The target is riboflavin kinase from Lodderomyces elongisporus.

Target sequence: MTRPETIIPEKPTSPYPIHTTAPIISGFGRGSSELGIPTANIPINAQLNSLPTGIYYGWCKIHPVSDQNDETRTRPDGQLILFNHGNKLQANELVVHPMVMSIGWNPFYQNKEKAAEIHIMSKFERDFYGAELEFIVLGYVRPELDYTTKEALIEDILTDIRISRDILENKEEYTKYKKELE

Starting minibinder sequence: MRELTPAEQRIAEIAYERMWDELPALLAELAAPEPSQIAAGYARVLRRYLFQKHFRELLEEYERREGRR

Folding the sequences together gives this model.
């Protein structure tokens, strides 16, 4: 299956921009916890559920929920996850970041709802489960694809990120949306 | 997804567990050239790839064994 060319309009077009918030929750399974990497899994709402599966780009900002104490929650696989509500994040982590979002179905299970995962294009030293994520979806990168090799998969992931960062940082009609999160 | 035969369902269940078993290694490989946050945001995409790979391979092996009978 071949990656189609990403089409970038001069400015965001319907249904974009999509501006919303969601809590950062733990993901479905056990993958990210083994690397110690914070995951920005979000519950899908009706608006996001209406989008085709694939990869999207936009801007995001993490909001700590400062009136919530640390708590432990159980992930569906039984793993205990600390919810600190973003209260350990530093000022440089709380700025507006470029992001990509994956919308799709979990493999094997025929879920009634799509799953959404967000890659925030910044480095984080700590988890932020239970924080609120404010984000603006501005466009579509590509559909969900099937791969025969991991090398092709990895290449497409890195391409998604490169294209999305370039659009967001270098095209004024997209860059200007950072101000909506400031 | 089409309805699976009982044999295909058992194969899918094995593929699902192999997907989870292999995911940490694939996440680590993706993270090596970039900050590790890339791998976390793409976990579902990686799981889709791994499940389909293992399902295809196991199904092909099963069909070869049935064809030899």

All structures and outcomes here are computed: a prediction of the interface, rather than an experiment, decided each verdict.

Round 1 made the binder swaps E17->D + A28->E, and predicted binding was slightly improved. E17 had formed a salt bridge with target R30, which the shorter aspartate did not hold, while position 28 only grazed target L35 before and after. These contacts did not explain the small gain. The variant became the template, the best design so far and the basis for further swaps.

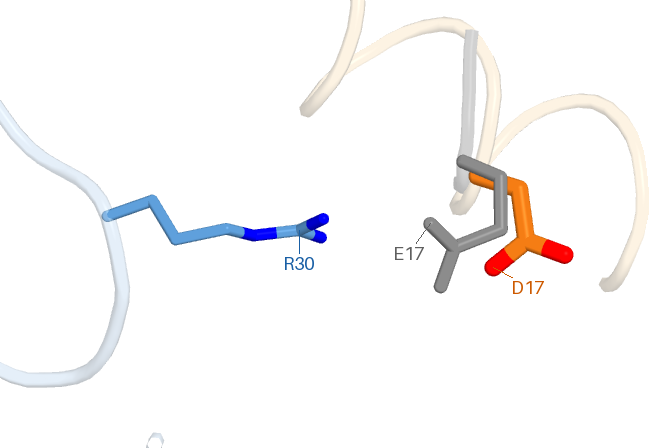
Binder swap E17->D near target R30, with the old side chain in gray, the new one in orange and the target in blue. Dashes in these pictures mark polar contacts in a single prediction; the description keeps to bonds found in a majority of the models.

In round 2, L27->K + I38->E + Y42->F + A43->P was computed to be strongly unfavorable, and the template stayed. K27 gained a hydrogen bond to target S33, and E38 a salt bridge to target R165. However, F42 lacked the hydroxyl that had bonded to target D160, and position 43 lost its backbone hydrogen bond to target E117, as might be expected of proline, which has no amide hydrogen. The losses may have outweighed the new polar contacts.

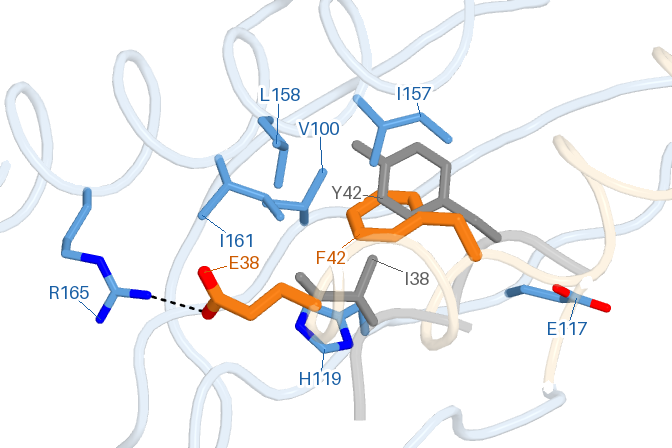
Y42->F and I38->E among target V100, E117, H119, I157, I161 and R165.

Round 3 tried E13->I + A39->I, which greatly reduced predicted binding. Position 13 still lay against target F108. A39 had only brushed target I37, whereas isoleucine met target I154, I157 and L158. Meanwhile binder Q9 and A12 lost target F108, and Y16 lost target Y109, suggesting that fitting a larger loop residue displaced the first helix.

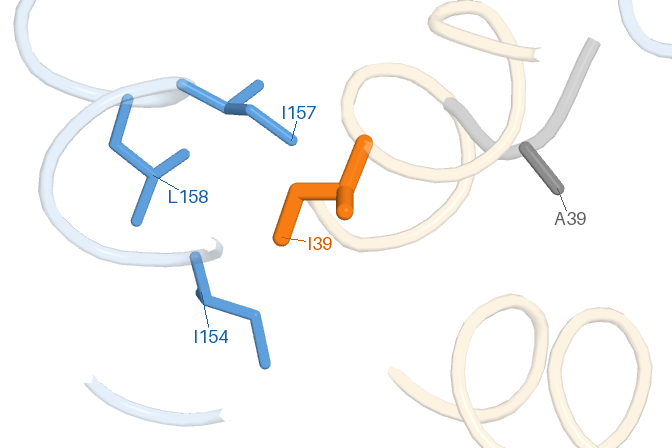
A39->I beside target I154, I157 and L158, with the old binder laid onto the new pose.

With A12->G + I38->E + Y42->F + Q52->K in round 4, predicted binding fell sharply. The original residues had touched target F108, H119 and I161 and made hydrogen bonds to target D160 and D146. The variant could not be placed reliably, so there were no new contacts to interpret, and no single swap could be blamed.

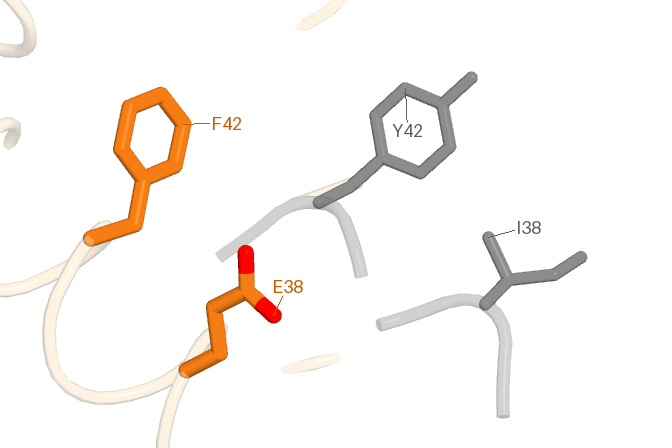
Y42->F and I38->E, with the old binder overlaid on the new pose.

The lone swap of round 5, P33->A, was computed to be favorable. Proline, at the end of the first helix, had made no steady target contact, and alanine only skimmed target I154 and L158. In the following loop, however, Q37 gained contact with target K123 and I38 a backbone hydrogen bond to target H119. Removing the rigid proline may have let the loop settle. A33 joined the template.

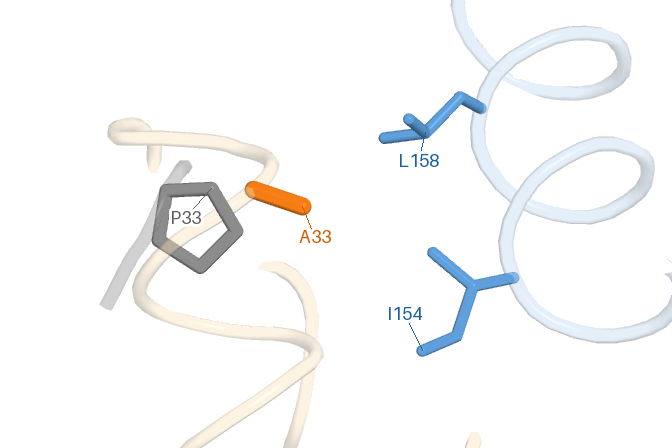
P33->A next to target I154 and L158.

Round 6 tested Y16->E, and predicted binding was greatly reduced. Tyrosine on the first helix had rested against target F108 and Y109, and with glutamate no dependable binding arrangement emerged. A charged carboxylate was probably a poor substitute for a ring against this aromatic patch.

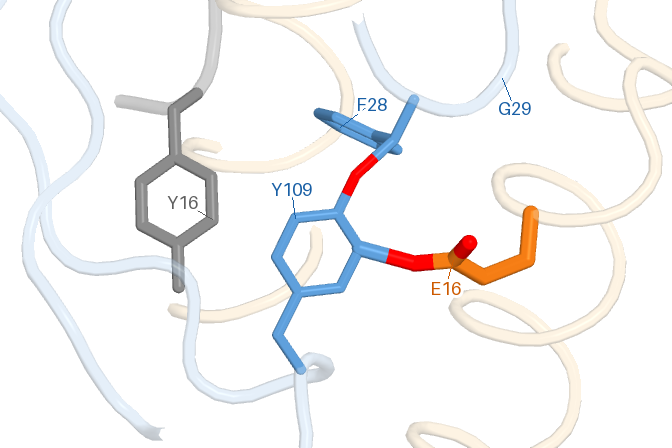
Y16->E with target F28, G29 and Y109, the old binder superimposed on the new pose.

Round 7 combined A12->W + A31->K + P35->Q + Q52->N and was computed to be unfavorable. W12 reached target P107 as well as F108, K31 bonded to the backbone of target L35, and N52 kept the hydrogen bond to target D146. Yet binder Q9 and E13 lost target F108, and Y16 lost target Y109. The bulky tryptophan may have crowded its neighbors off the patch.

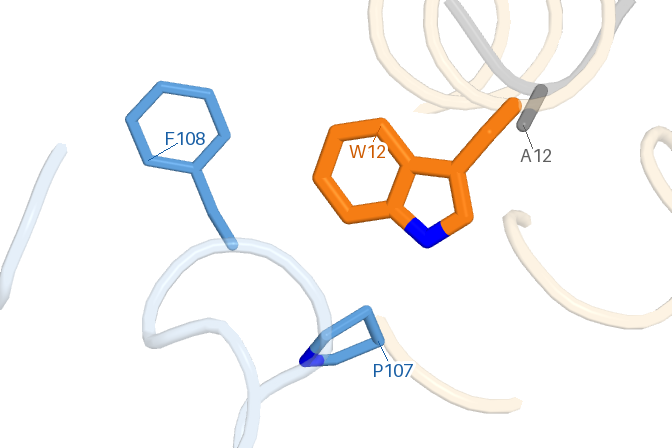
A12->W beside target P107 and F108.

In round 8, A31->F + A33->I + P35->Y + I38->L left predicted binding essentially unchanged. F31 found no steady partner, but I33 met target L158, Y35 met target K123, and L38 lay among target P38, I120, F124 and F128. Binder L27 and L30 gave up some of their packing, so the added hydrophobic bulk seemed to trade one set of contacts for another. The swaps were not kept.

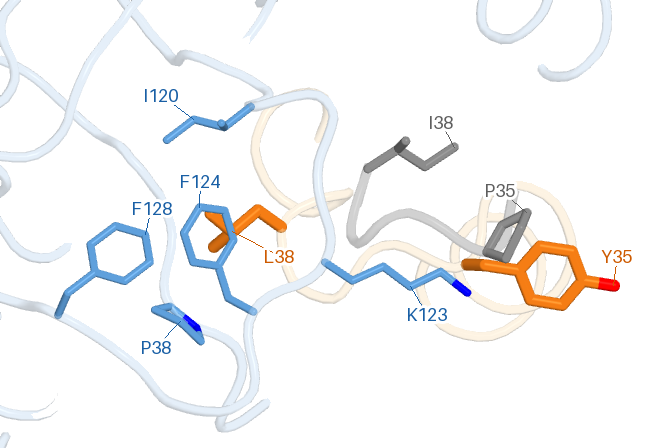
I38->L and P35->Y among target P38, I120, K123, F124 and F128, with the old binder laid onto the new pose.

Y42->F was made alone in round 9, where it was computed to be strongly unfavorable. This loop tyrosine had nestled among target I55, V100, I157 and I161 while hydrogen bonding to target D160. Without the hydroxyl, the binder's placement became uncertain, which suggested that the bond helped anchor the loop in this template.

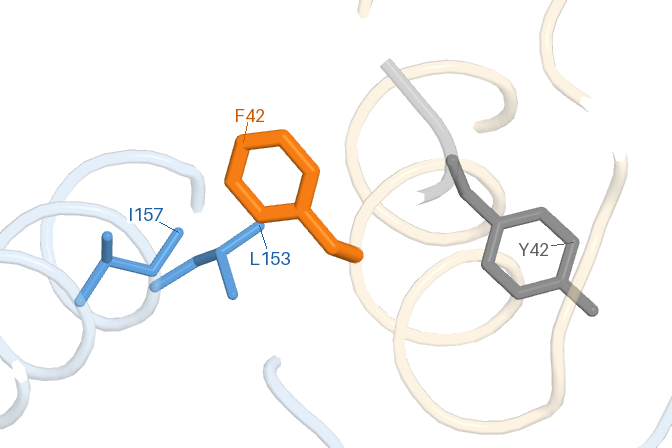
Y42->F near target L153 and I157, with the old binder overlaid on the new pose.

Round 10 introduced A43->D + Q52->P, and predicted binding dropped steeply. The old residues, both in the second helix, had made hydrogen bonds to target E117 and D146, respectively, and no trustworthy complex was predicted after the swaps. Aspartate could have repelled target E117, and proline could have distorted the helix, but the two effects were not separated.

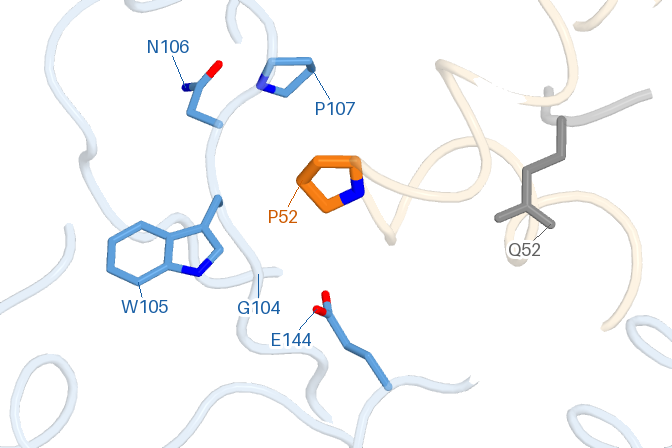
Q52->P with target G104, W105, N106, P107 and E144, the old binder superimposed on the new pose.

In round 11, G41->A reduced predicted binding. The loop glycine had sat lightly against target S102, E117, I118 and H119. The added methyl group pressed on target H119, and binder A43 lost its backbone hydrogen bond to target E117. There appeared to be little room here for even a small side chain.

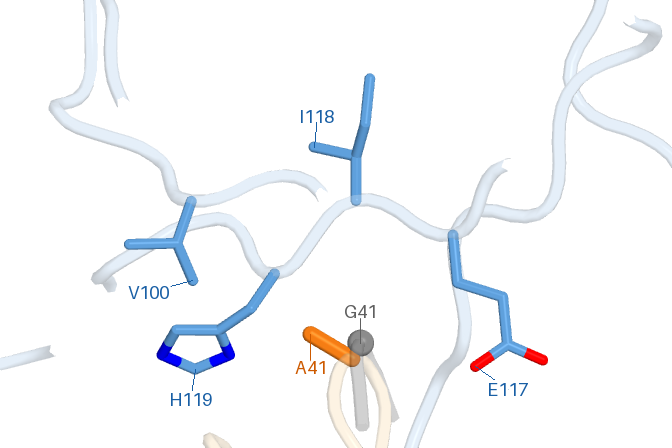
G41->A among target V100, E117, I118 and H119.

The pair in round 12, E29->W + I38->S, was computed to be unfavorable. Tryptophan lay against target K150 and E151 but could not replace glutamate's salt bridge to that lysine. Serine kept the backbone bond to target H119 but lost isoleucine's packing against target H119 and I161. Either loss could have contributed.

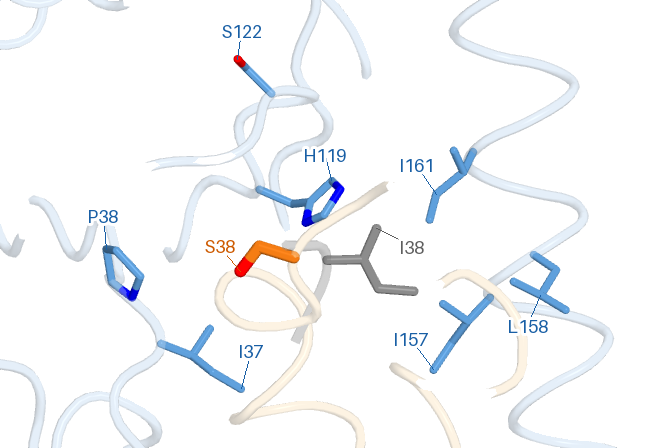
I38->S with target I37, P38, H119, S122 and I161.

Round 13 brought D17->E + I38->N + Y42->F + V45->L, and predicted binding was improved. E17 restored the salt bridge to target R30. N38 kept the backbone bond to target H119, touched target I37 and K123, and added a hydrogen bond to the backbone of target F124. F42 lost target D160 and I55 but sat among target V100, H119, I157 and I161, while L45 reached target I55 and I157, where valine had made only glancing contacts.

All four swaps entered the template, including one that had been strongly unfavorable alone. Perhaps leucine's extra packing and asparagine's new bond made the tyrosine hydroxyl dispensable, although no variant isolated those contributions.

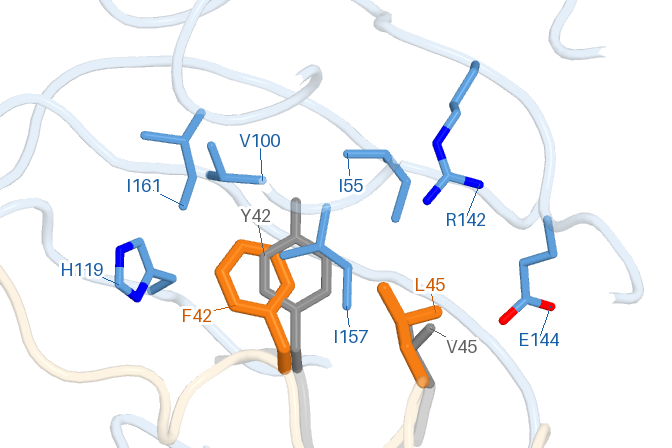
Y42->F and V45->L among target I55, V100, H119, I157 and I161.

For L27->V + N38->F + G41->N + L46->V in round 14, the computed effect was strongly unfavorable. The leucines had covered target L35 and L153, and N38 had bonded to target F124. The new complex was too uncertain to read. Crowding at position 41 would agree with round 11, though the other swaps may also have mattered.

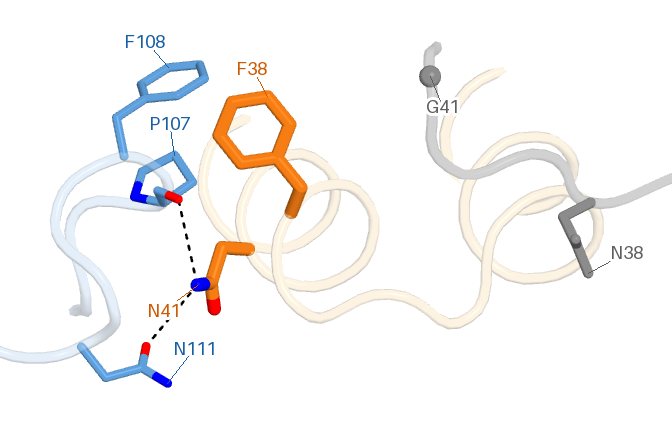
N38->F and G41->N with target P107, F108 and N111, the old binder laid onto the new pose.

Round 15 applied P35->G + Q37->N + N38->I + F42->Y, which greatly reduced predicted binding. P35, Q37 and N38 had formed hydrogen bonds with target K123, H119 and F124, and the variant had no reliable placement. Since I38 and Y42 had served in earlier templates, the result suggested that the value of a loop residue depended on its neighbors.

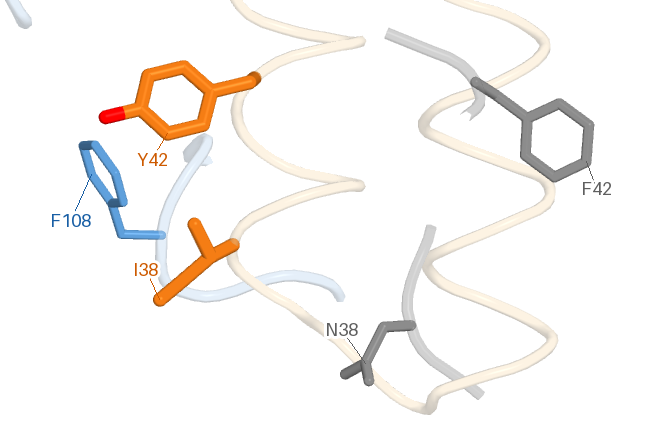
F42->Y and N38->I with target F108, the old binder overlaid on the new pose.

After A40->G in round 16, predicted binding was about the same. Alanine had leaned on target I37 and T39, which glycine touched only lightly. Elsewhere, binder E13 and Y16 lost contact with target F108 while L4 gained it. The methyl group seemed dispensable, but the template retained A40.

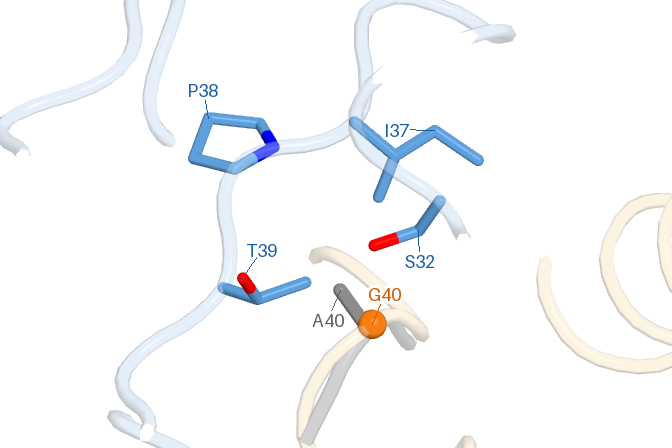
A40->G beside target S32, I37, P38 and T39.

Round 17 paired Y16->E + A40->G and was computed to be strongly unfavorable. The template's contacts from Y16 to target F108 and Y109 gave way to an uncertain arrangement. Because A40->G alone had been neutral, Y16->E was the likely cause.

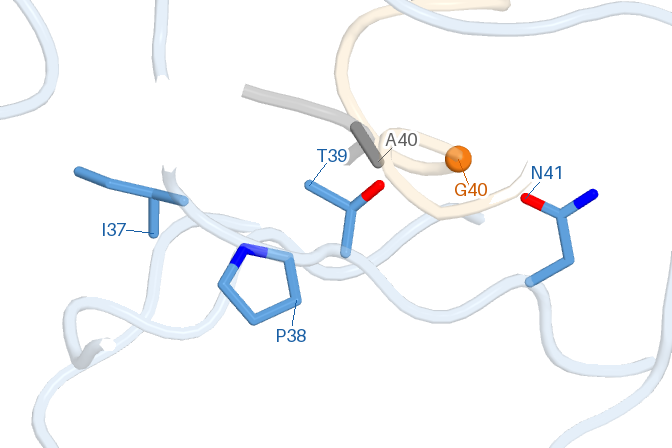
A40->G with target I37, P38, T39 and N41, the old binder superimposed on the new pose.

In round 18, Y16->E + A43->S sharply reduced predicted binding. Y16 had covered the aromatic patch and A43 had bonded to target E117, but the variant could not be positioned with confidence. Glutamate at position 16 had been enough to do this before, so the round revealed little about serine.

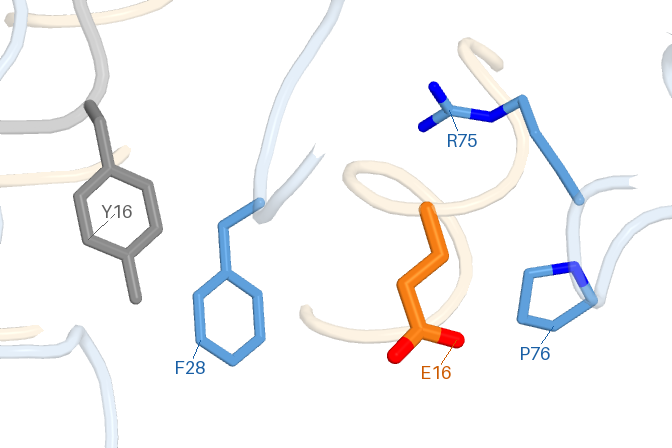
Y16->E with target F28, R75 and P76, the old binder laid onto the new pose.

The best design overall was the template from round 13, with predicted binding greatly improved over the start. It carried A28->E + P33->A + I38->N + Y42->F + V45->L, with position 17 back at its original glutamate.

Final sequence: MRELTPAEQRIAEIAYERMWDELPALLEELAAAEPSQNAAGFARLLRRYLFQKHFRELLEEYERREGRR

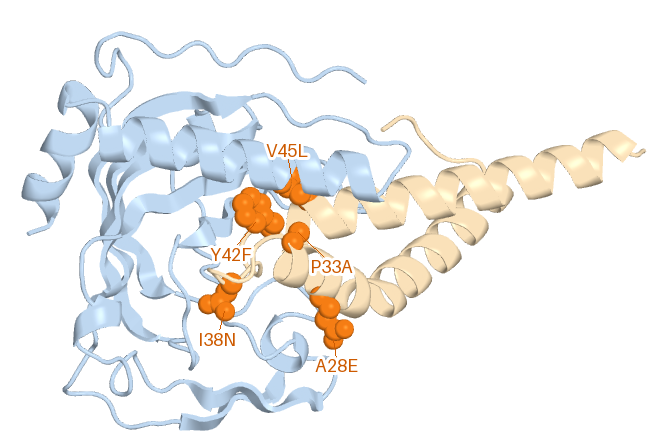
The whole final complex, with the target in pale blue, the binder in pale orange and the side chains that differ from the start as orange spheres.

Against this target, the predictions favored two helices flanking a closely fitted loop. On the binder's first helix, they favored an aromatic Y16 against target F108 and Y109. The best design also placed W20 against target G29 and R30, leucines 27 and 30 on hydrophobic surface, and glutamates 17 and 29 opposite target R30 and K150, with alanine preferred to proline at 33.

In the loop, the predictions favored glycine at 41, a residue at 38 that combined packing with a backbone bond to target H119, and an aromatic ring at 42 against target V100, I157 and I161. Tyrosine suited the earlier templates, while phenylalanine was favorable only alongside E17, N38 and L45. The second helix supplied that leucine against target I55 and I157, arginines 44 and 48 against the acidic target E144 and D146 region, Y49 against target Y147 and L153, and F51 against target P107 and F108, although those arginines and aromatics were never varied.

The predictions argued against glutamate at 16, a side chain at 41 and removing the hydroxyl at 42 on its own. Combinations that put proline in the second helix were also unfavorable, and added bulk brought no predicted gain when its new contacts came at the expense of existing ones.